The target was a DUF4926 domain-containing protein from the Terrabacteria group.

Target sequence: MMAVREKSTDRQGRPLTPGARVRVLAEQGNPEASVVRVLDDYEVVTVQFEKPTKVERMYKTSEVEVV

Starting nanobody: QVQLVESGGGLVQAGGSLRLSCAASGRTDSIYAMGWFRQAPGKEREIVGAILWSNSYTYYADSVRGRVTISRDYAQNTVYLQMNSLKPEDTAVYYCAADRYASGDAYITDDERLYWGQGTQVTVSS

In silico complex, binder last:
Amino acid sequence: MMAVREKSTDRQGRPLTPGARVRVLAEQGNPEASVVRVLDDYEVVTVQFEKPTKVERMYKTSEVEVV
Amino acid sequence: QVQLVESGGGLVQAGGSLRLSCAASGRTDSIYAMGWFRQAPGKEREIVGAILWSNSYTYYADSVRGRVTISRDYAQNTVYLQMNSLKPEDTAVYYCAADRYASGDAYITDDERLYWGQGTQVTVSS
């Protein structure tokens, strides 16, 4: 069974991988960020925002959406 | 390898507070993030929150947001989970976890990346 990975996907079932662009639904205005690291077993992803300053944040995979 | 030891669990009345500690030892020089997770009987383990090592940014699950705080002590490689306004549904075994940087590579195996403590029981009575 090589279909969708339950713990490595965004809220829509799309794969999350380092470098992917995502929209962060948990933040006002759904800002875009790049995936840094996926914590597959815990359904958490770290992302990097570019604006207003370059920062890294963590969200549940269900709180992001691949763009 | 990294060893993680949780402490501070126990029995508390609803509305009360507890502070959990997680002491890391061993190869702690490459920690990327540390997190707190919990597992109630018959349920899957879930994240409570996490802290990024580089900038101390914290993440909290919605179920505990506003009631918990994660902090760290750089000198002791220790992470704390302060829990306030505790509810019976917070009853669980709480686990500390450490996620390490990959050495010079974008990909590593899970068994060399993620480490878990033994857990500490928190029981919130009504």

All structures and binding outcomes here were computed, and none was measured.

The first step made Asn55Gly in the binder's CDR2 and Leu114Phe in CDR3. The starting nanobody had no reliable placement on the target, so neither old residue had contacts to assign. The variant ranked worse, and the start remained the template, the best design so far on which each step was built. With the variant also unplaced, there was no structural explanation.

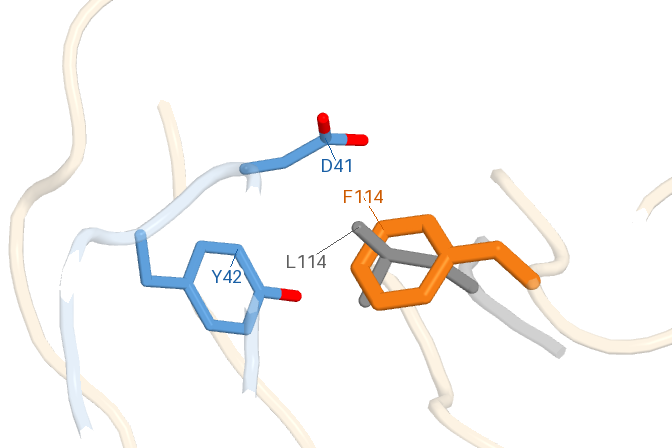
Leu114Phe near target Asp41 and Tyr42, with the old side chain gray, the new one orange and target residues blue. The close-ups each come from a single predicted structure, whose polar contacts are dashed; only those that persist from model to model count as bonds in the text.

Step two tried Leu114Lys alone, replacing the same leucine. Predicted binding improved, and this became the template. The nanobody now had a defined pose, in which Lys114 formed salt bridges with target Asp40 and Asp41 and lay against Asp41. A positive charge probably suited this acidic loop in a way leucine could not.

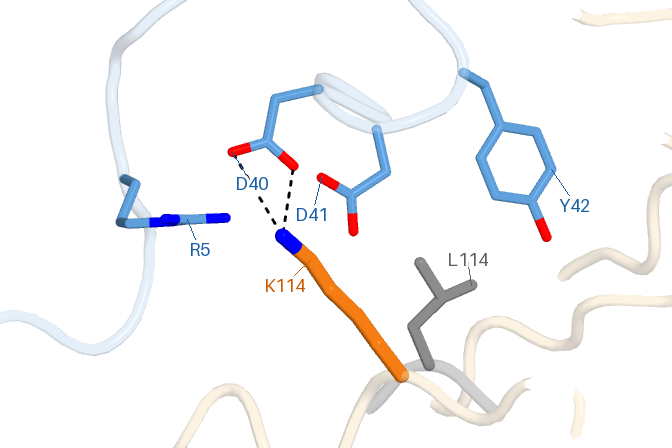
Leu114Lys with target Arg5, Asp40, Asp41 and Tyr42.

Step three combined Tyr32Arg, Tyr57Ile, Arg113Asp and Lys114Tyr. Tyr32, in CDR1, had rested against target Arg37, Leu39, Thr46 and Glu56, hydrogen bonding to the last two. Tyr57, in CDR2, had contacted target Arg57 and Met58, while Arg113 sat near target Arg37 and Lys114 held the acidic loop. The result was a far poorer predicted binder with no dependable pose. Losing the salt bridges and putting a new arginine beside target Arg37 were both plausible causes.

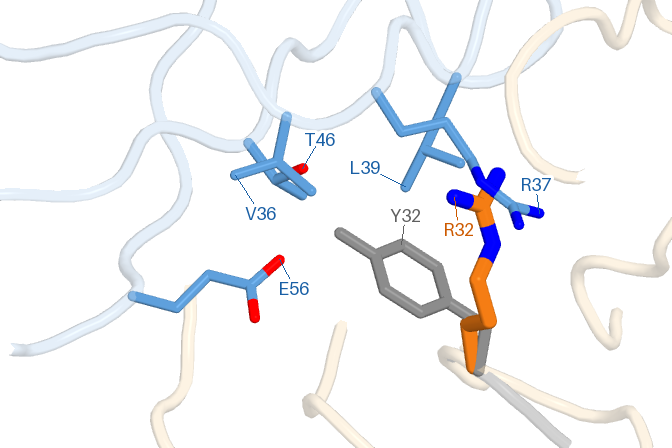
Tyr32Arg laid onto the earlier pose, among target Arg37, Leu39, Thr46 and Glu56.

Next came Tyr57Trp, Tyr101Trp, Tyr107Phe and Thr109Leu. Tyr57 had lain against target Arg57 and Met58. In CDR3, Tyr101 had only grazed target Arg37, and Tyr107 and Thr109 target Ala3. The modelled interaction got much weaker, and the binder could not be placed reliably. The added bulk or lost hydroxyls may have been responsible, but no edit could be singled out.

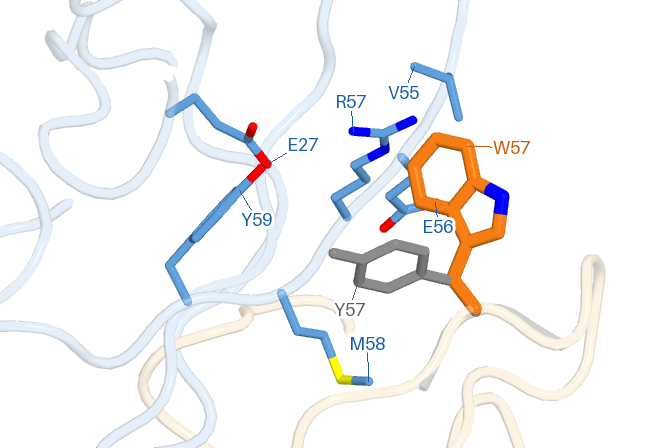
Tyr57Trp laid onto the earlier pose, beside the target stretch from Val55 to Tyr59.

Step five made Thr109Ser, Asp111Ser and Arg113Phe in CDR3. Thr109 had brushed target Ala3, Asp111 had no consistent contact, and Arg113 had faced the like charge of target Arg37. The variant ranked better, and all three edits were kept.

In a shifted pose, Phe113 packed against target Leu39, while Ser109 lightly touched target Pro18 and Ser111 target Arg37 to Leu39. Binder Arg45 gained a hydrogen bond to target Tyr42, and Tyr57 one to the target Met58 backbone, although Tyr32 lost its hold on target Leu39 and Thr46. Exchanging repulsion for a hydrophobic contact was a likely contributor, though it was not tested separately.

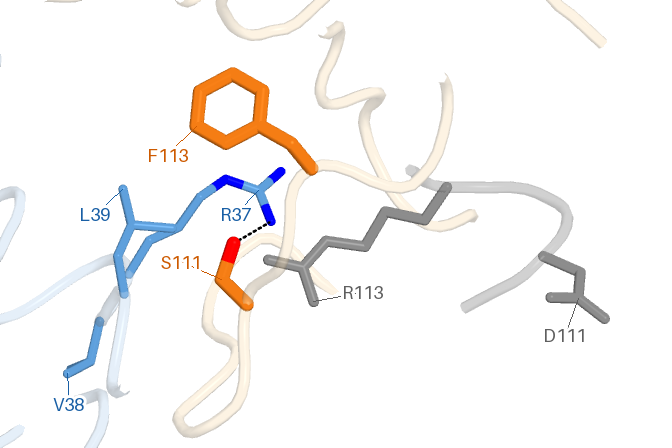
Arg113Phe and Asp111Ser near target Arg37, Val38 and Leu39, with the old binder laid onto the new pose.

Step six brought Tyr57Phe, Asp99Pro and Tyr107Glu. Tyr57 had hydrogen bonded to the target Met58 backbone, Asp99 in CDR3 had a salt bridge with target Arg37, and Tyr107 had leaned on target Pro18. Predicted binding was greatly reduced, leaving no trustworthy pose. Proline could not keep the salt bridge and may have distorted the loop, but the other edits could also have cost contacts.

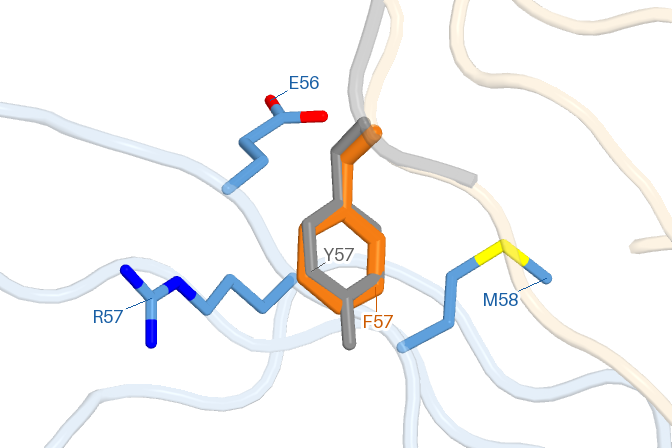
Tyr57Phe beside target Glu56, Arg57 and Met58.

Step seven paired Tyr57Arg with Asp99Leu, again replacing the partners of target Met58 and Arg37. It ranked far worse, and no clear binding mode emerged. The shared loss of Asp99 in these two steps suggested that its charge mattered, although both also changed binder position 57.

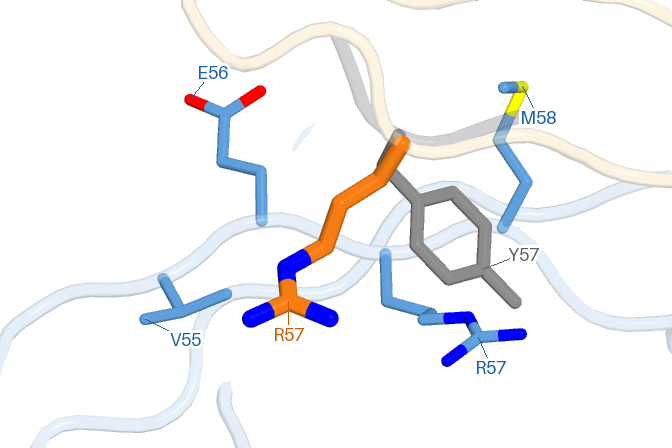
Tyr57Arg with target Val55, Glu56, Arg57 and Met58.

In step eight, Tyr57Ser removed the ring lying against target Arg57 and Met58, and Ser111Asp reverted a residue that skimmed target Arg37 to Leu39. Predicted binding was essentially unchanged, and the template stayed. Ser57 made only glancing contact with target Glu56 to Met58, as did Asp111 with target Leu39. The tyrosine seemed dispensable, unless the two edits offset each other.

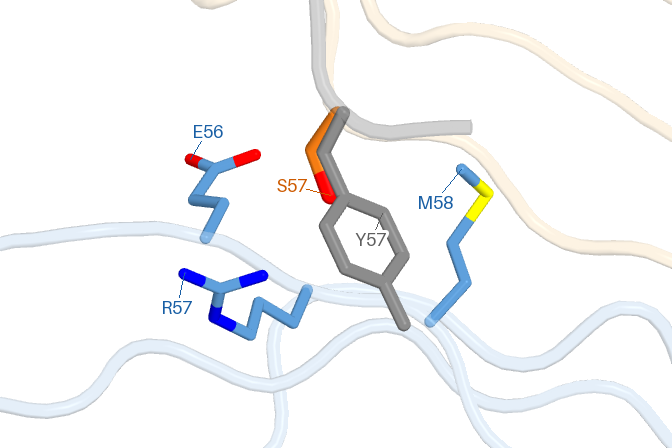
Tyr57Ser opposite target Glu56, Arg57 and Met58.

Step nine made Tyr107Arg and Ile108Asn. Tyr107 had rested on target Pro18, while Ile108 had packed against target Arg37 and shared a backbone hydrogen bond with target Val36. The modelled interaction got stronger, and the pair joined the template. Yet Arg107 only brushed target Pro18, Val36, Arg37 and Gln48, and Asn108 scarcely reached Arg37. The contacts did not explain the gain.

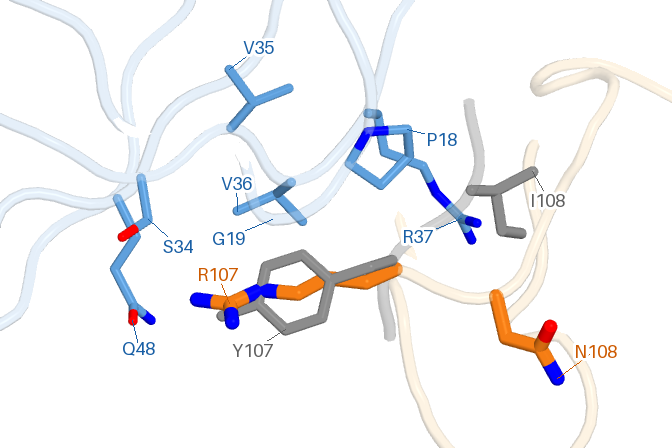
Tyr107Arg and Ile108Asn near target Pro18, Val36, Arg37 and Gln48.

Step ten tested Tyr57Arg by itself, where the tyrosine still contacted target Arg57 and hydrogen bonded to the Met58 backbone. The edit was predicted to weaken binding. The new arginine lay against target Val55 and Arg57, without the hydrogen bond. Since serine had been tolerated here, repulsion between the two arginines seemed a likelier cause than loss of the ring.

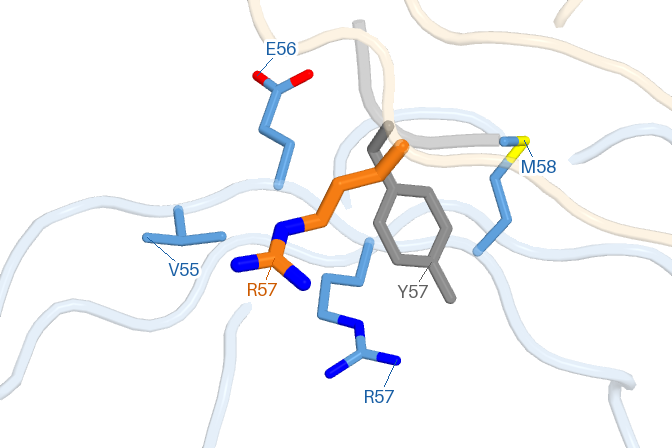
Tyr57Arg alongside the target strand from Val55 to Met58.

Step eleven combined Tyr57Arg with Asn108Pro, replacing that same tyrosine and an asparagine at the edge of target Arg37. This variant ranked far worse and had no reliable pose. The drop exceeded that for Tyr57Arg alone, suggesting that proline restricted the CDR3 backbone unfavorably.

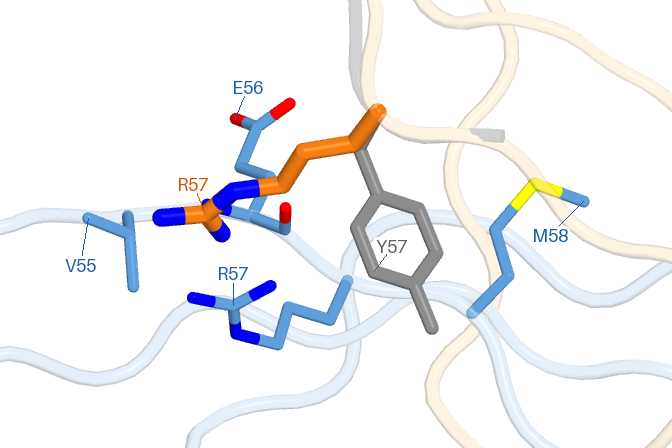
Tyr57Arg laid onto the earlier pose, near target Val55 to Met58.

Step twelve made Ala33Ile, Tyr57Arg, Arg100Leu and Tyr101Asp. Ala33, in CDR1, had no lasting contact, and Tyr57 had its usual partners, target Arg57 and Met58. Arg100 had a backbone hydrogen bond to target Arg37, which Tyr101 grazed. The result was a better predicted binder, and all four edits were carried forward.

The pose moved, and Asp101 now made the backbone hydrogen bond to target Arg37. Leu100 had no steady partner, and Ile33 lightly touched target Arg37, Leu39 and Met58. Tyr32 regained its hydrogen bond to target Thr46, Ala106 gained a backbone bond to target Arg5, and Asp105 came close to the like charge of target Asp40. Binder Arg57 still lay against target Arg57, so the other edits probably outweighed that repulsion, perhaps by making CDR3 less positive near target Arg37.

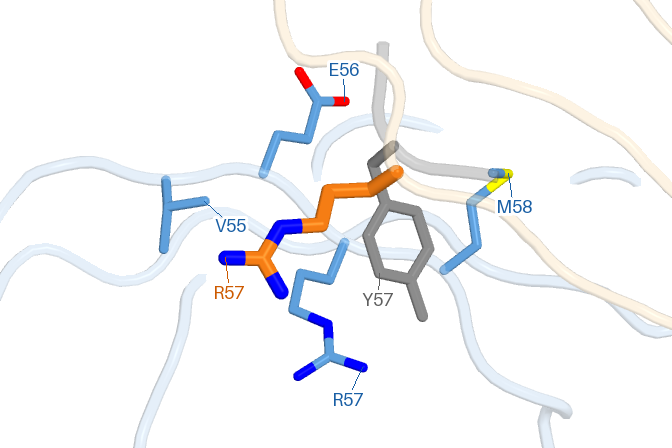
Tyr57Arg facing target Val55, Glu56, Arg57 and Met58.

Step thirteen tried Tyr59Leu and Phe113Val. Binder Tyr59, in CDR2, had spanned target Val44, Met58, Tyr59 and Lys60, and Phe113 had covered target Leu39. Predicted binding fell sharply. Leu59 reached only target Met58 and Tyr59, and Val113 held no consistent contact. The pose shifted, bringing Ile33 onto target Leu39 and Tyr42 but costing contacts with target Arg37 and Lys60. The smaller side chains apparently could not replace the rings.

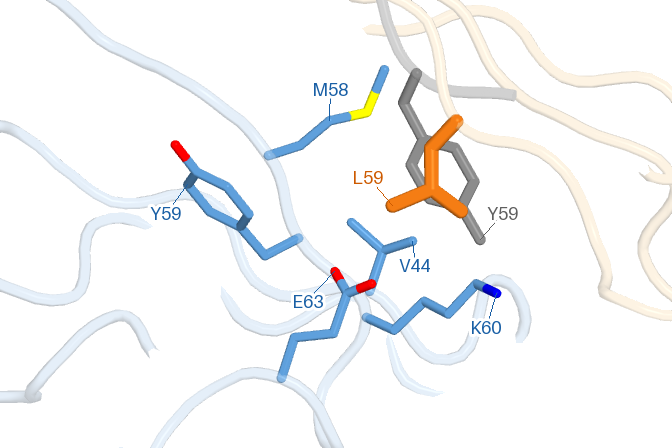
Tyr59Leu among target Val44, Met58, Tyr59 and Lys60.

Step fourteen isolated Asn108Pro, at a residue that by then had no regular target contact. The modelled interaction became much weaker. Pro108 had no contact either, but Ala106 lost its backbone bond to target Arg5 and Asp99 its packing against target Arg37. Proline probably acted indirectly, by reshaping the loop.

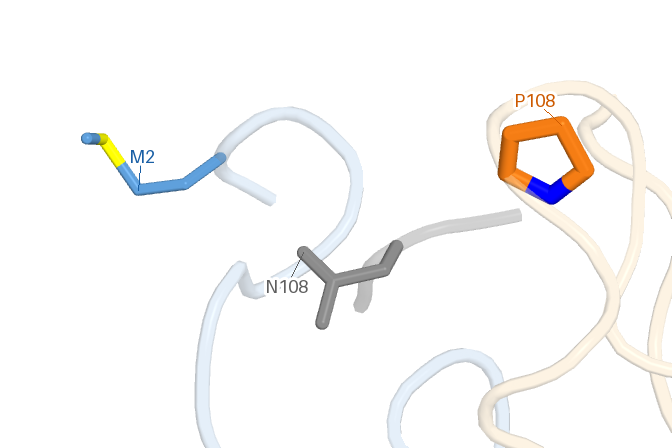
Asn108Pro with target Met2.

Step fifteen made Leu52Tyr and Ala106Lys. Leu52, in CDR2, had nestled against target Glu56, Arg57 and Met58, and Ala106 had its backbone bond to target Arg5. The variant was a much poorer predicted binder and lacked a dependable pose. Tyrosine may have crowded the strand, or lysine may have been repelled by target Arg5.

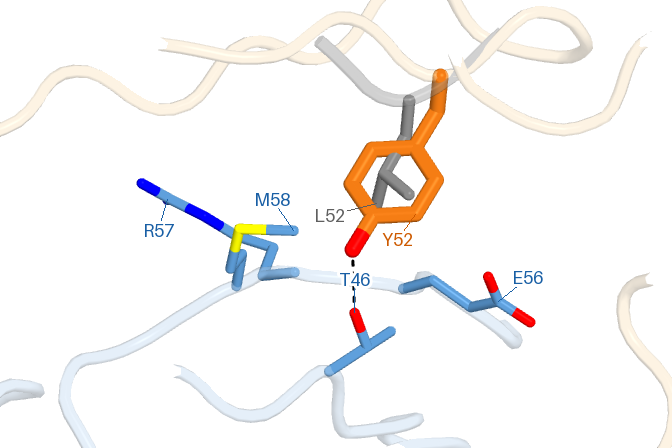
Leu52Tyr near target Thr46, Glu56, Arg57 and Met58.

Step sixteen paired Arg57Gly with Phe113Asp, whose old side chains had touched target Arg57 and Leu39 respectively. It ranked far worse. In an altered pose, Gly57 just grazed target Met58, Asp113 had no stable partner, and Leu52 came away from target Arg57. As in step thirteen, losing Phe113 was a plausible cause, though glycine might also have loosened CDR2.

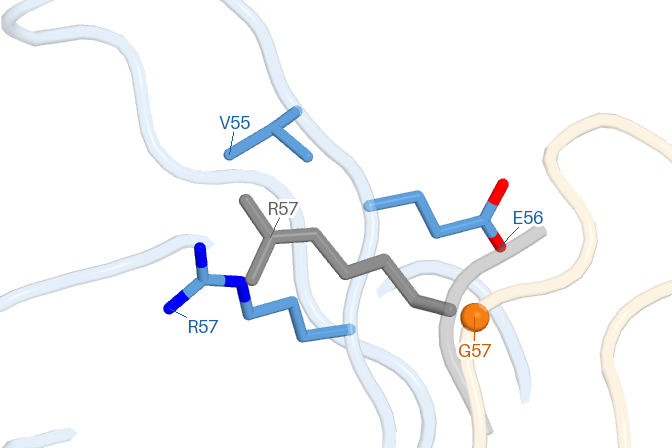
Arg57Gly beside target Val55, Glu56 and Arg57.

Step seventeen made Asp99Gly and Asp110Glu. Asp99 had packed and formed a salt bridge with target Arg37, and Asp110 had a backbone hydrogen bond to target Arg5. The pair was predicted to weaken binding greatly. Neither new residue kept a steady contact, and although Ala106 settled onto target Arg37, the backbone bonds of Asp101 and Ala106 disappeared. This again fitted an anchoring role for Asp99 without isolating it.

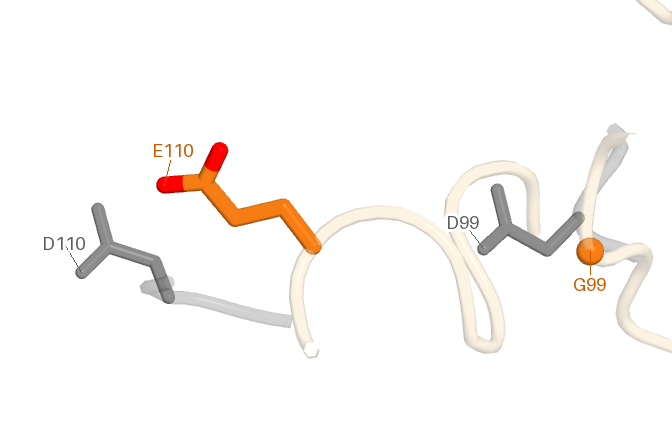
Asp110Glu and Asp99Gly, with the old binder laid onto the new pose and no target residue close enough to draw.

Step eighteen was Glu112Ile. This CDR3 glutamate had lain against target Arg5, Leu39 and Asp41 and made a backbone bond to target Arg37. It had also hydrogen bonded to the backbones of target Asp40 and Asp41, close to their negative charges. Predicted binding was reduced. Ile112 merely brushed target Val38, so the glutamate's network seemed worth more than any relief from repulsion.

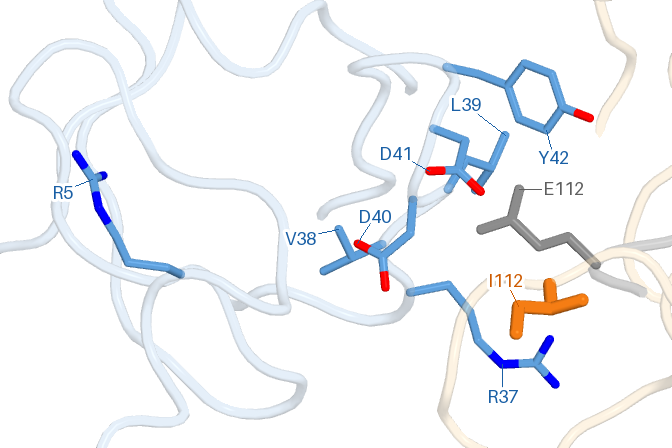
Glu112Ile with target Arg5 and the stretch from Arg37 to Tyr42.

Step nineteen combined Ala102Ser, Asp105Gly and Asn108Pro. Ala102 had skimmed target Val36 and Arg37, Asp105 had sat near target Asp40, and Asn108 had no steady partner. The variant ranked worse. Ser102 grazed target Arg37, Gly105 grazed target Pro18, and Pro108 stayed out of contact, while Ala106 lost its bond to target Arg5 and Arg107 its packing on target Lys7. The penalty was milder than for proline alone, perhaps because glycine restored flexibility or removed a repulsive charge.

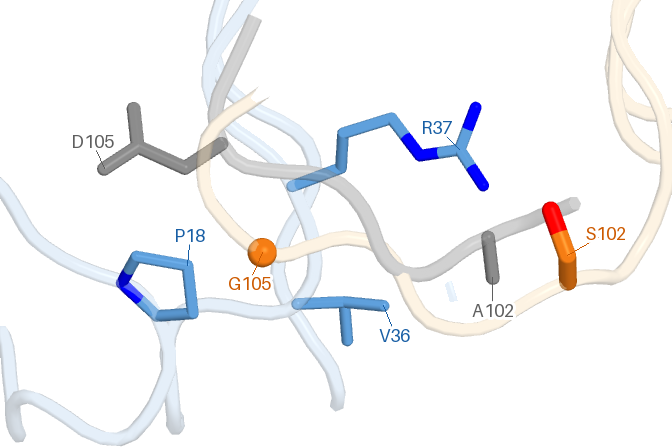
Asp105Gly and Ala102Ser near target Pro18, Val36 and Arg37.

The best design was the template from step twelve, which ranked far better than the start and had a moderately confident predicted interface. It carried Ala33Ile, Tyr57Arg, Arg100Leu, Tyr101Asp, Tyr107Arg, Ile108Asn, Thr109Ser, Asp111Ser, Arg113Phe and Leu114Lys.

Final nanobody: QVQLVESGGGLVQAGGSLRLSCAASGRTDSIYIMGWFRQAPGKEREIVGAILWSNSRTYYADSVRGRVTISRDYAQNTVYLQMNSLKPEDTAVYYCAADLDASGDARNSDSEFKYWGQGTQVTVSS

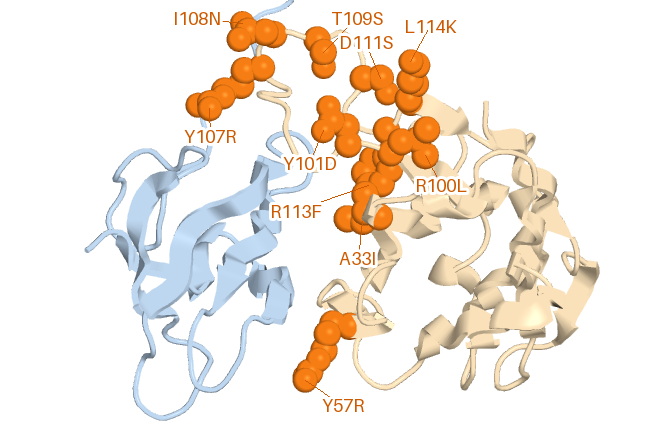
The final complex, with the target pale blue, the binder pale orange and side chains that differ from the start as orange spheres.

The predictions favored hydrophobic cover over the target's strands, with aromatic rings at binder position 113 for target Leu39 and at 59 for target Val44 and Met58 to Lys60, plus leucine at 52. Framework Phe37 and Ile47 covered target Tyr42, and Tyr32 hydrogen bonded to target Thr46 and Glu56.

They also favored matched charges: Asp99 for target Arg37, Asp62 for target Lys60, and a basic residue by the Asp40 and Asp41 loop. Lys114 first filled that role, but Arg107 made the salt bridge in the final model. Position 112 did better with a hydrogen-bonding glutamate, within a CDR3 whose backbone could reach target Arg5.

They argued against proline at binder position 108, against combinations that removed Asp99 or the rings at 59 and 113, and against arginine at 57 without compensating edits.